Q: What surface does the starting nanobody cover on its target, a bacterial FkbM methyltransferase domain-containing protein?

Target: MTLIDYLSLDVEGHELNVLKGIDFNNVRINVLTIENNPPSNNIYGDDSIRTLMFENNFILWGRTIGLDDIFVFLNNI

Starting nanobody: QVQLQESGGGLVQAGGSLRLSCAASGSISGIDALTWYRQAPGKQREWVATMIRDDILYYASSVEGRFTLSRDNAKNTVYLQMNSLKPEDTAVYYCNLAWDLSQYWGQGTQVTVSS

A: It covers a helix bearing R50, T51, F54 and E55, a strand bearing I59, L60 and W61, and nearby loop residues, including L74, N75 and I77. Numbering runs sequentially along each chain, without an antibody scheme. All structures and binding outcomes here come from computational prediction, not measurement.

Q: With the starting nanobody as the incumbent, what does L57→V + S102→E do?

A: It is predicted to be neutral, so the incumbent stays. In CDR2, V57 grazes target G45, where leucine had no steady contact. CDR3 position 102 skims target W61 either way, and framework Y94 loses target I77. Both substitutions lie at the interface's margin.

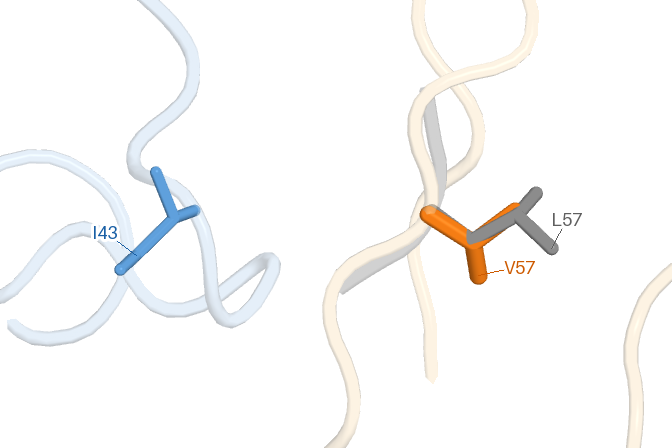
L57→V beside target I43, with the old side chain gray, the new one orange and target residues blue. Here and below, any dashes link polar atoms that lie close in one sampled model; the text counts only contacts that most of the models share.

Q: And T50→I + Y58→V + L101→I?

A: Computed binding goes down sharply, and the variant cannot be placed reliably. In the incumbent, CDR2's T50 rests on target F54, and CDR3's L101 on target W61. CDR2's Y58 lies across target D47, R50, T51 and F54, hydrogen-bonding to the arginine. Valine lacks that reach and hydroxyl, though any of the substitutions could be responsible.

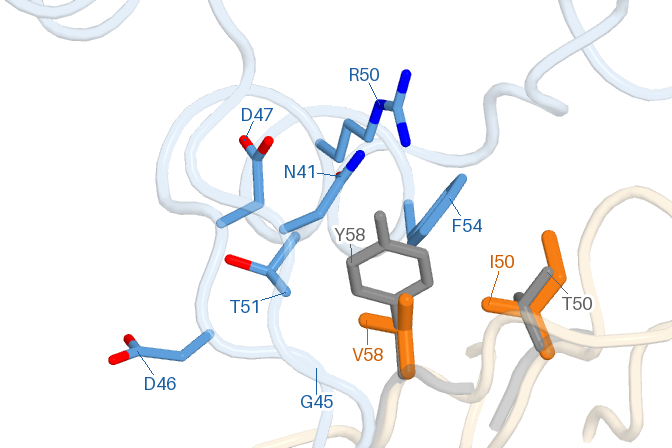
Y58→V + T50→I, laid onto the incumbent's pose, near target R50, T51 and F54.

Q: What about T50→V + A98→P + L101→F?

A: This is predicted to be strongly deleterious, with no dependable pose. The original residues meet target F54, I59 and W61. Valine removes T50's hydroxyl, proline constrains the CDR3 backbone and phenylalanine adds bulk, but their effects cannot be separated.

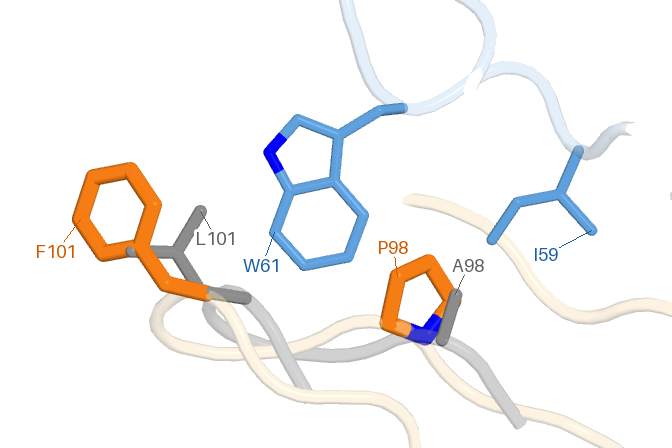
A98→P + L101→F with target I59 and W61.

Q: How does T50→L + Y59→W fare?

A: Computed binding falls steeply, and the placement is uncertain. Binder Y59, in CDR2, has no steady target contact, whereas T50 touches target F54. Leucine may crowd that spot, although the tryptophan could also disturb the nanobody.

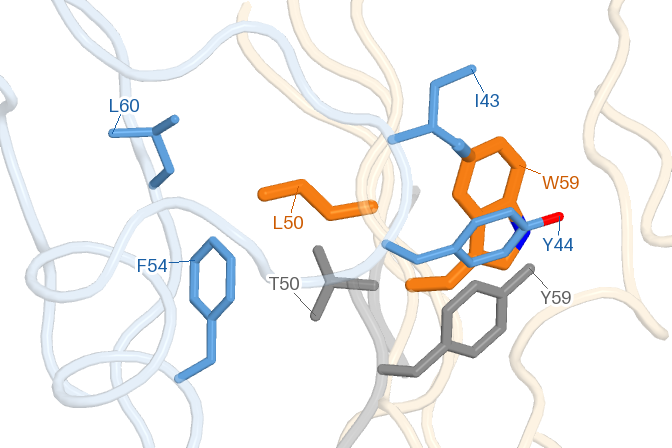
T50→L + Y59→W with target I43, Y44, F54 and L60.

Q: What happens with I52→T + D55→G + A98→V?

A: Computed binding goes up, making this the incumbent. In CDR2, I52's packing against target L60 gives way to T52's light touch on target F54 and L60, while position 55 stays free. V98 keeps target I59 and trades W61 for L74, plausibly suiting these aliphatic neighbors. CDR1's A33 gains target I59, though binder Y37, Y94 and Q103 lose contacts. No substitution earns the credit alone.

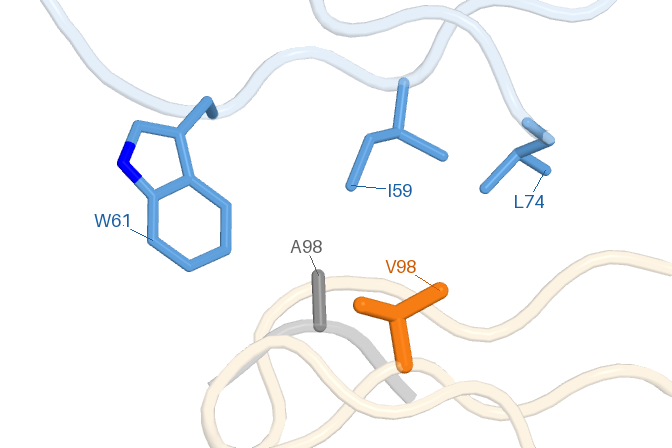
A98→V with target I59, W61 and L74.

Q: And R53→F + Y58→N?

A: The pair is predicted to be deleterious. In CDR2, R53's hydrogen bond to the backbone of target W61 is replaced by F53's packing against target L60, G62 and R63. N58 retains only target F54. The pose shifts, and binder D54 forms a salt bridge with target R50, apparently too little compensation.

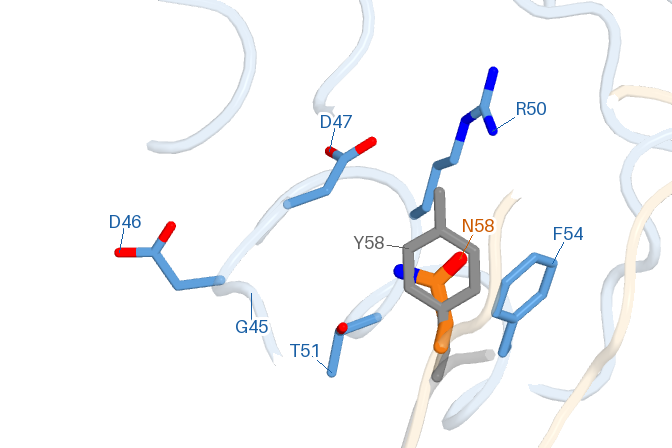
Y58→N with target R50, T51 and F54.

Q: What does I56→S + S102→V do?

A: It is predicted to be beneficial and becomes the incumbent. CDR2's I56 brushed target I43 and G45, but neither new residue has a steady partner. Binder T52 settles against target F54. The contacts explain little, so the effect may be indirect.

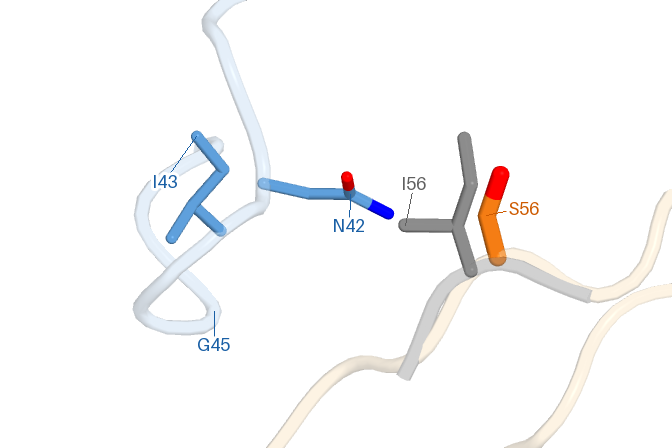
I56→S with target N42, I43 and G45.

Q: How about T50→Y + T52→L?

A: Computed binding drops sharply. Y50 keeps target F54 and reaches I59, while L52 keeps target L60 but loses F54. Binder A33 loses target I59, and binder Y58 loses target T51. The larger side chains may displace their neighbors.

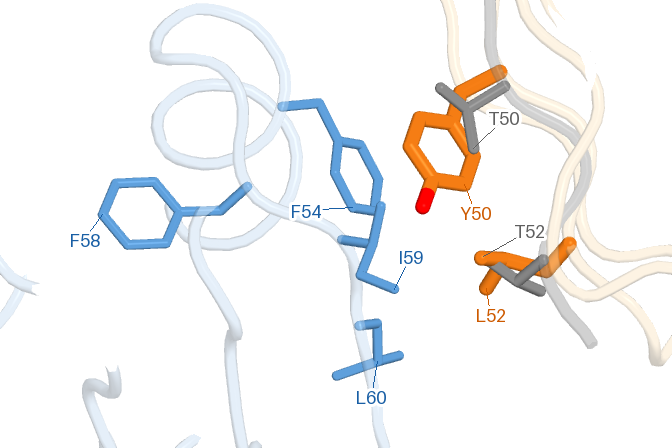
T50→Y + T52→L with target F54, I59 and L60.

Q: And D32→L + L57→I + Y58→L?

A: Computed binding goes down. CDR1's L32 extends aspartate's contact with target W61 to L60 and G62, and I57 still grazes target G45. L58 touches target D47, R50 and F54 but loses T51 and the hydrogen bond. In the shifted pose, binder T52 and D54 engage target R50, while binder A33 and V98 leave target I59, a possible cost.

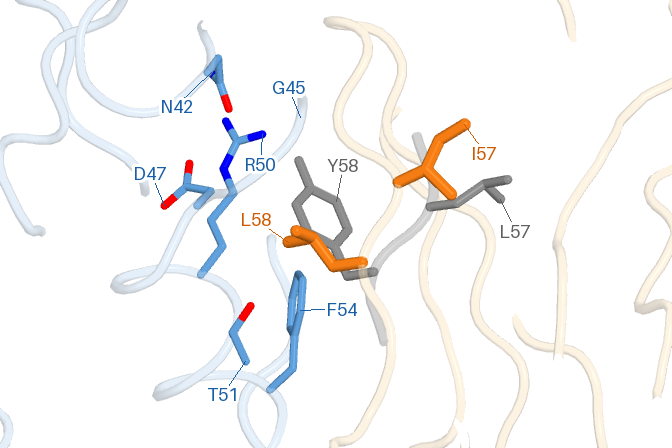
Y58→L + L57→I with target G45, R50, T51 and F54.

Q: What comes of T50→P + L57→T + L101→S?

A: The variant is predicted to be deleterious. P50 still meets target F54, and T57 has no steady partner. S101 gives up target W61 and merely skims L74. The pose shifts, loosening CDR2's contacts with the target helix. Serine is probably too small and polar to cover the tryptophan.

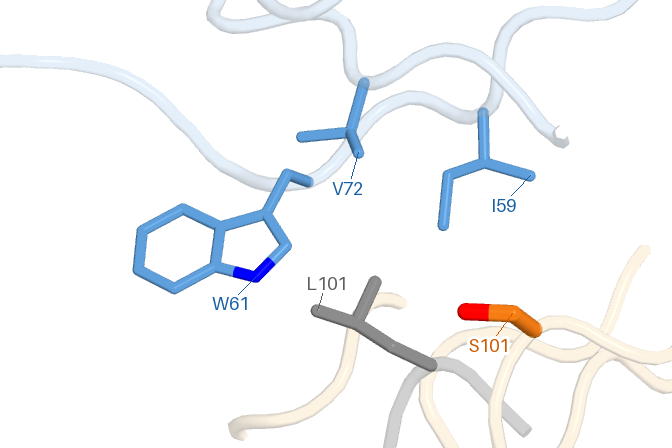
L101→S with target I59, W61 and V72.

Q: What about D32→N + L57→V?

A: Computed binding is essentially unchanged, and the incumbent stays. N32 rests against target I59 instead of W61, and V57 loses a faint contact with target G45. The aspartate's charge seems dispensable.

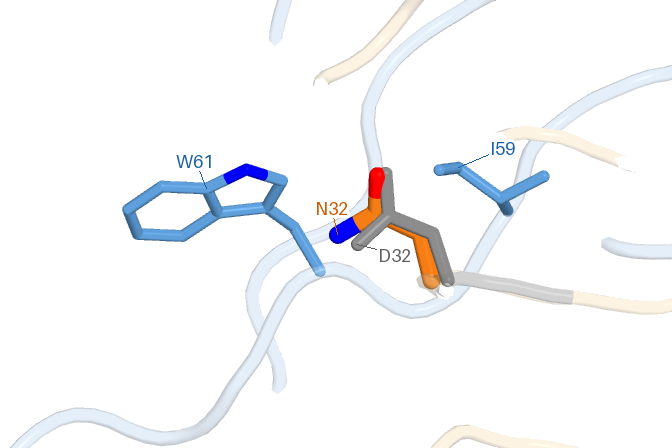
D32→N with target I59 and W61.

Q: And A33→T + S56→T + L101→F?

A: Computed binding declines. T33 moves from target I59 to L60, T56 brushes target N41, and F101 keeps target W61. The pose shifts: binder Y37 and R45 gain target L74, but binder D32, T52 and Y58 lose target W61, F54 and T51, respectively. Extra bulk may nudge the nanobody aside.

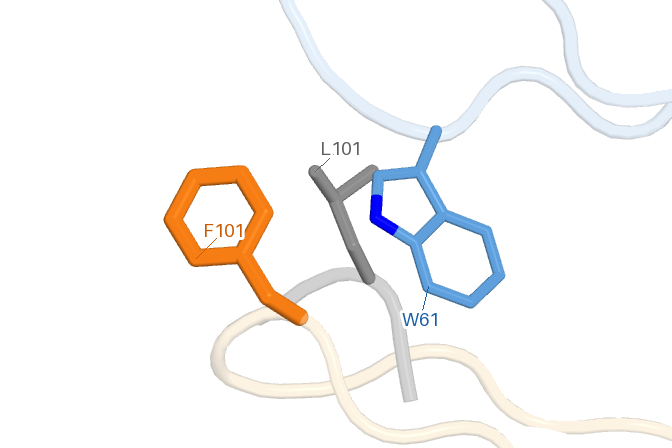
L101→F beside target W61, with the incumbent laid onto the new pose.

Q: How does I31→A + L57→P fare?

A: It is predicted to be beneficial and takes over as the incumbent. CDR1 position 31 has no steady contact before or after, and P57 loses leucine's light touch on target G45. Proline might stiffen CDR2, but the contacts do not explain the gain.

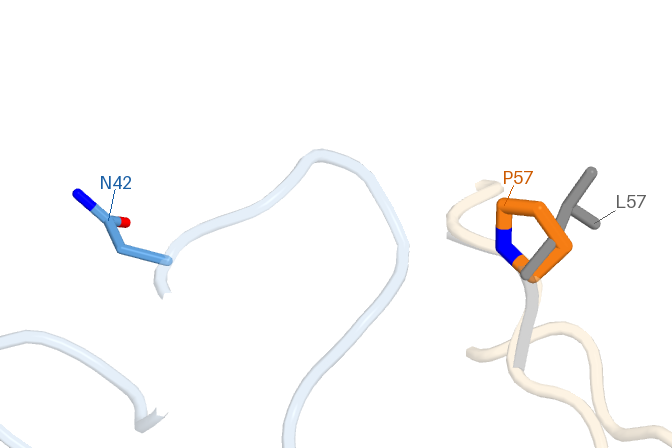
L57→P with target N42.

Q: What does D32→E + A33→V + T50→N do?

A: Computed binding goes down. The substituted positions keep their target partners, W61, I59 and F54 respectively, but binder L101 loses target V72. Slightly larger residues may fit less well, though the contacts offer little explanation.

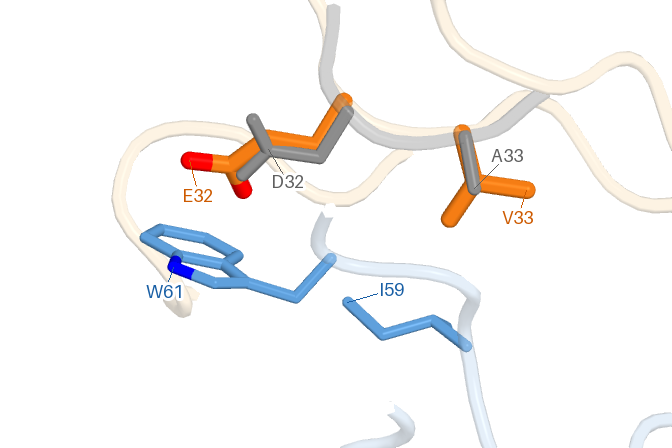
D32→E + A33→V with target I59 and W61.

Q: And A33→Y + Y58→H?

A: This is predicted to be highly deleterious, and the pose is different. Y33 leaves target I59 for D47, R50 and F54, hydrogen-bonding to the aspartate and arginine. H58 retains only target T51. A tyrosine thus still reaches target R50, but that seems insufficient without the original arrangement.

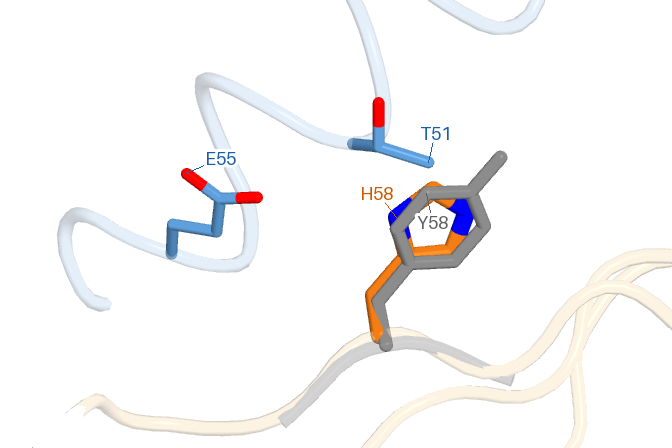
Y58→H with target T51 and E55, the incumbent laid onto the new pose.

Q: What about R53→F + Y58→E + Y59→N?

A: Computed binding decreases. Where R53 only grazed target W61, F53 lies against it and forms a backbone hydrogen bond. E58 makes a salt bridge with target R50 and touches L60, but loses T51 and F54. Position 59's light contact moves from target T51 to R50. As the pose shifts, framework W47 loses target T51 and E55. Charge pairing apparently cannot replace this aromatic coverage.

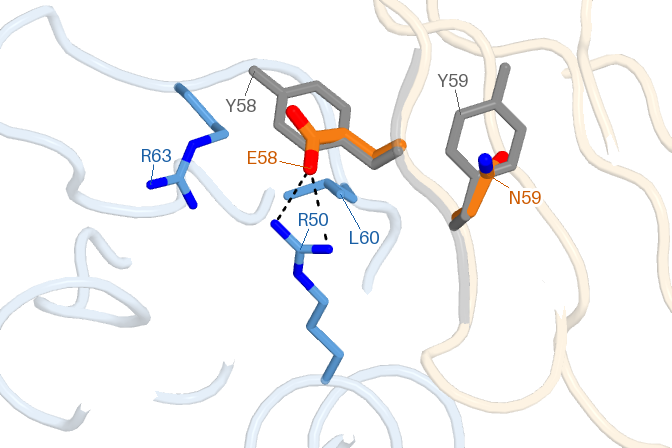
Y58→E + Y59→N with target R50, L60 and R63, the incumbent laid onto the new pose.

Q: And T52→F + Y58→N?

A: Computed binding falls heavily, leaving no trustworthy pose. Phenylalanine may be too large for threonine's place against target F54 and L60, and asparagine too short to span the helix as tyrosine does.

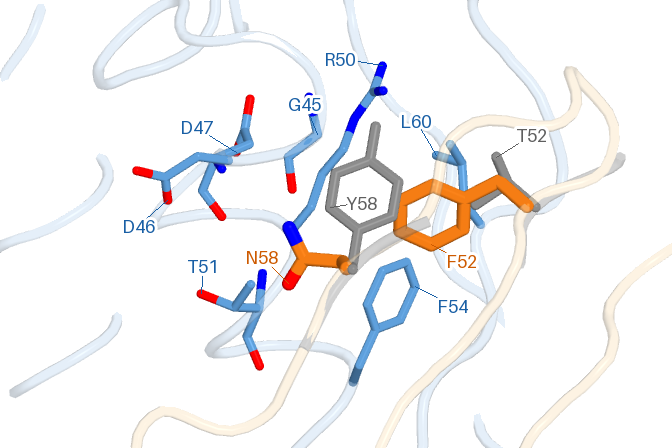
Y58→N + T52→F, laid onto the incumbent's pose, near target R50, F54 and L60.

Q: What happens with Y58→I + L101→F?

A: The pair is predicted to be strongly deleterious, with an unreliable placement. Isoleucine cannot supply tyrosine's hydrogen bond to target R50, and phenylalanine may fit poorly where leucine meets target W61 and V72.

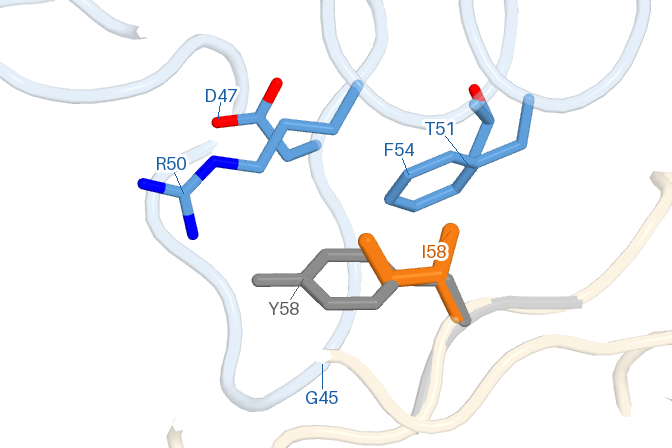
Y58→I, laid onto the incumbent's pose, near target R50, T51 and F54.

Q: Which design comes out best?

A: The incumbent carrying I31→A + I52→T + D55→G + I56→S + L57→P + A98→V + S102→V. Its computed binding is far better than the starting nanobody's, and its predicted interface is moderately confident.

Final nanobody: QVQLQESGGGLVQAGGSLRLSCAASGSISGADALTWYRQAPGKQREWVATMTRDGSPYYASSVEGRFTLSRDNAKNTVYLQMNSLKPEDTAVYYCNLVWDLVQYWGQGTQVTVSS

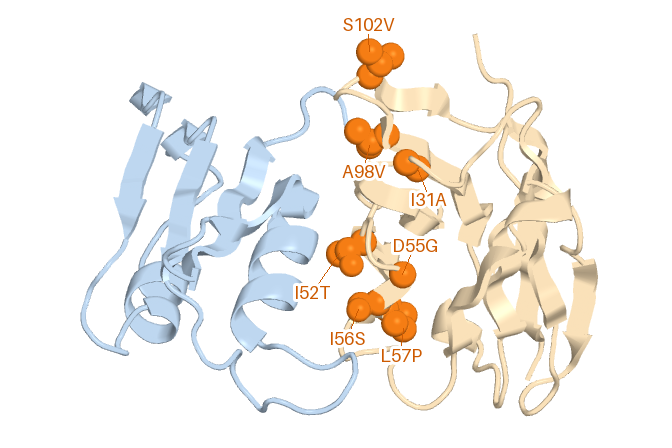
The final complex, with the target pale blue, the binder pale orange and side chains that differ from the start as orange spheres.

Q: What does this target want from a binder?

A: The predictions favor aromatic coverage of its helix. Binder W47 covers target T51, F54 and E55, while binder Y58 covers target R50, T51 and F54 and hydrogen-bonds to the arginine. Beside them, compact side chains are favored: T50 against target F54, T52 against target F54 and L60, and A33 against target I59.

In CDR3, the predictions favor moderate aliphatic residues, with V98 against target I59 and L74, and L101 against target W61 and V72. Binder Q103 hydrogen-bonds to the backbone of target N75, and framework Y37 and W105 cover target I77, though these positions are untested. Binder positions 31, 55, 56, 57 and 102 appear more tolerant.

Avoid replacing binder A33, T50, Y58 or L101, or putting a large hydrophobic residue in place of T52. Every variant that does so lowers computed binding, even when it adds a salt bridge or hydrogen bond. Since the substitutions always come in groups, each single-position preference remains an inference.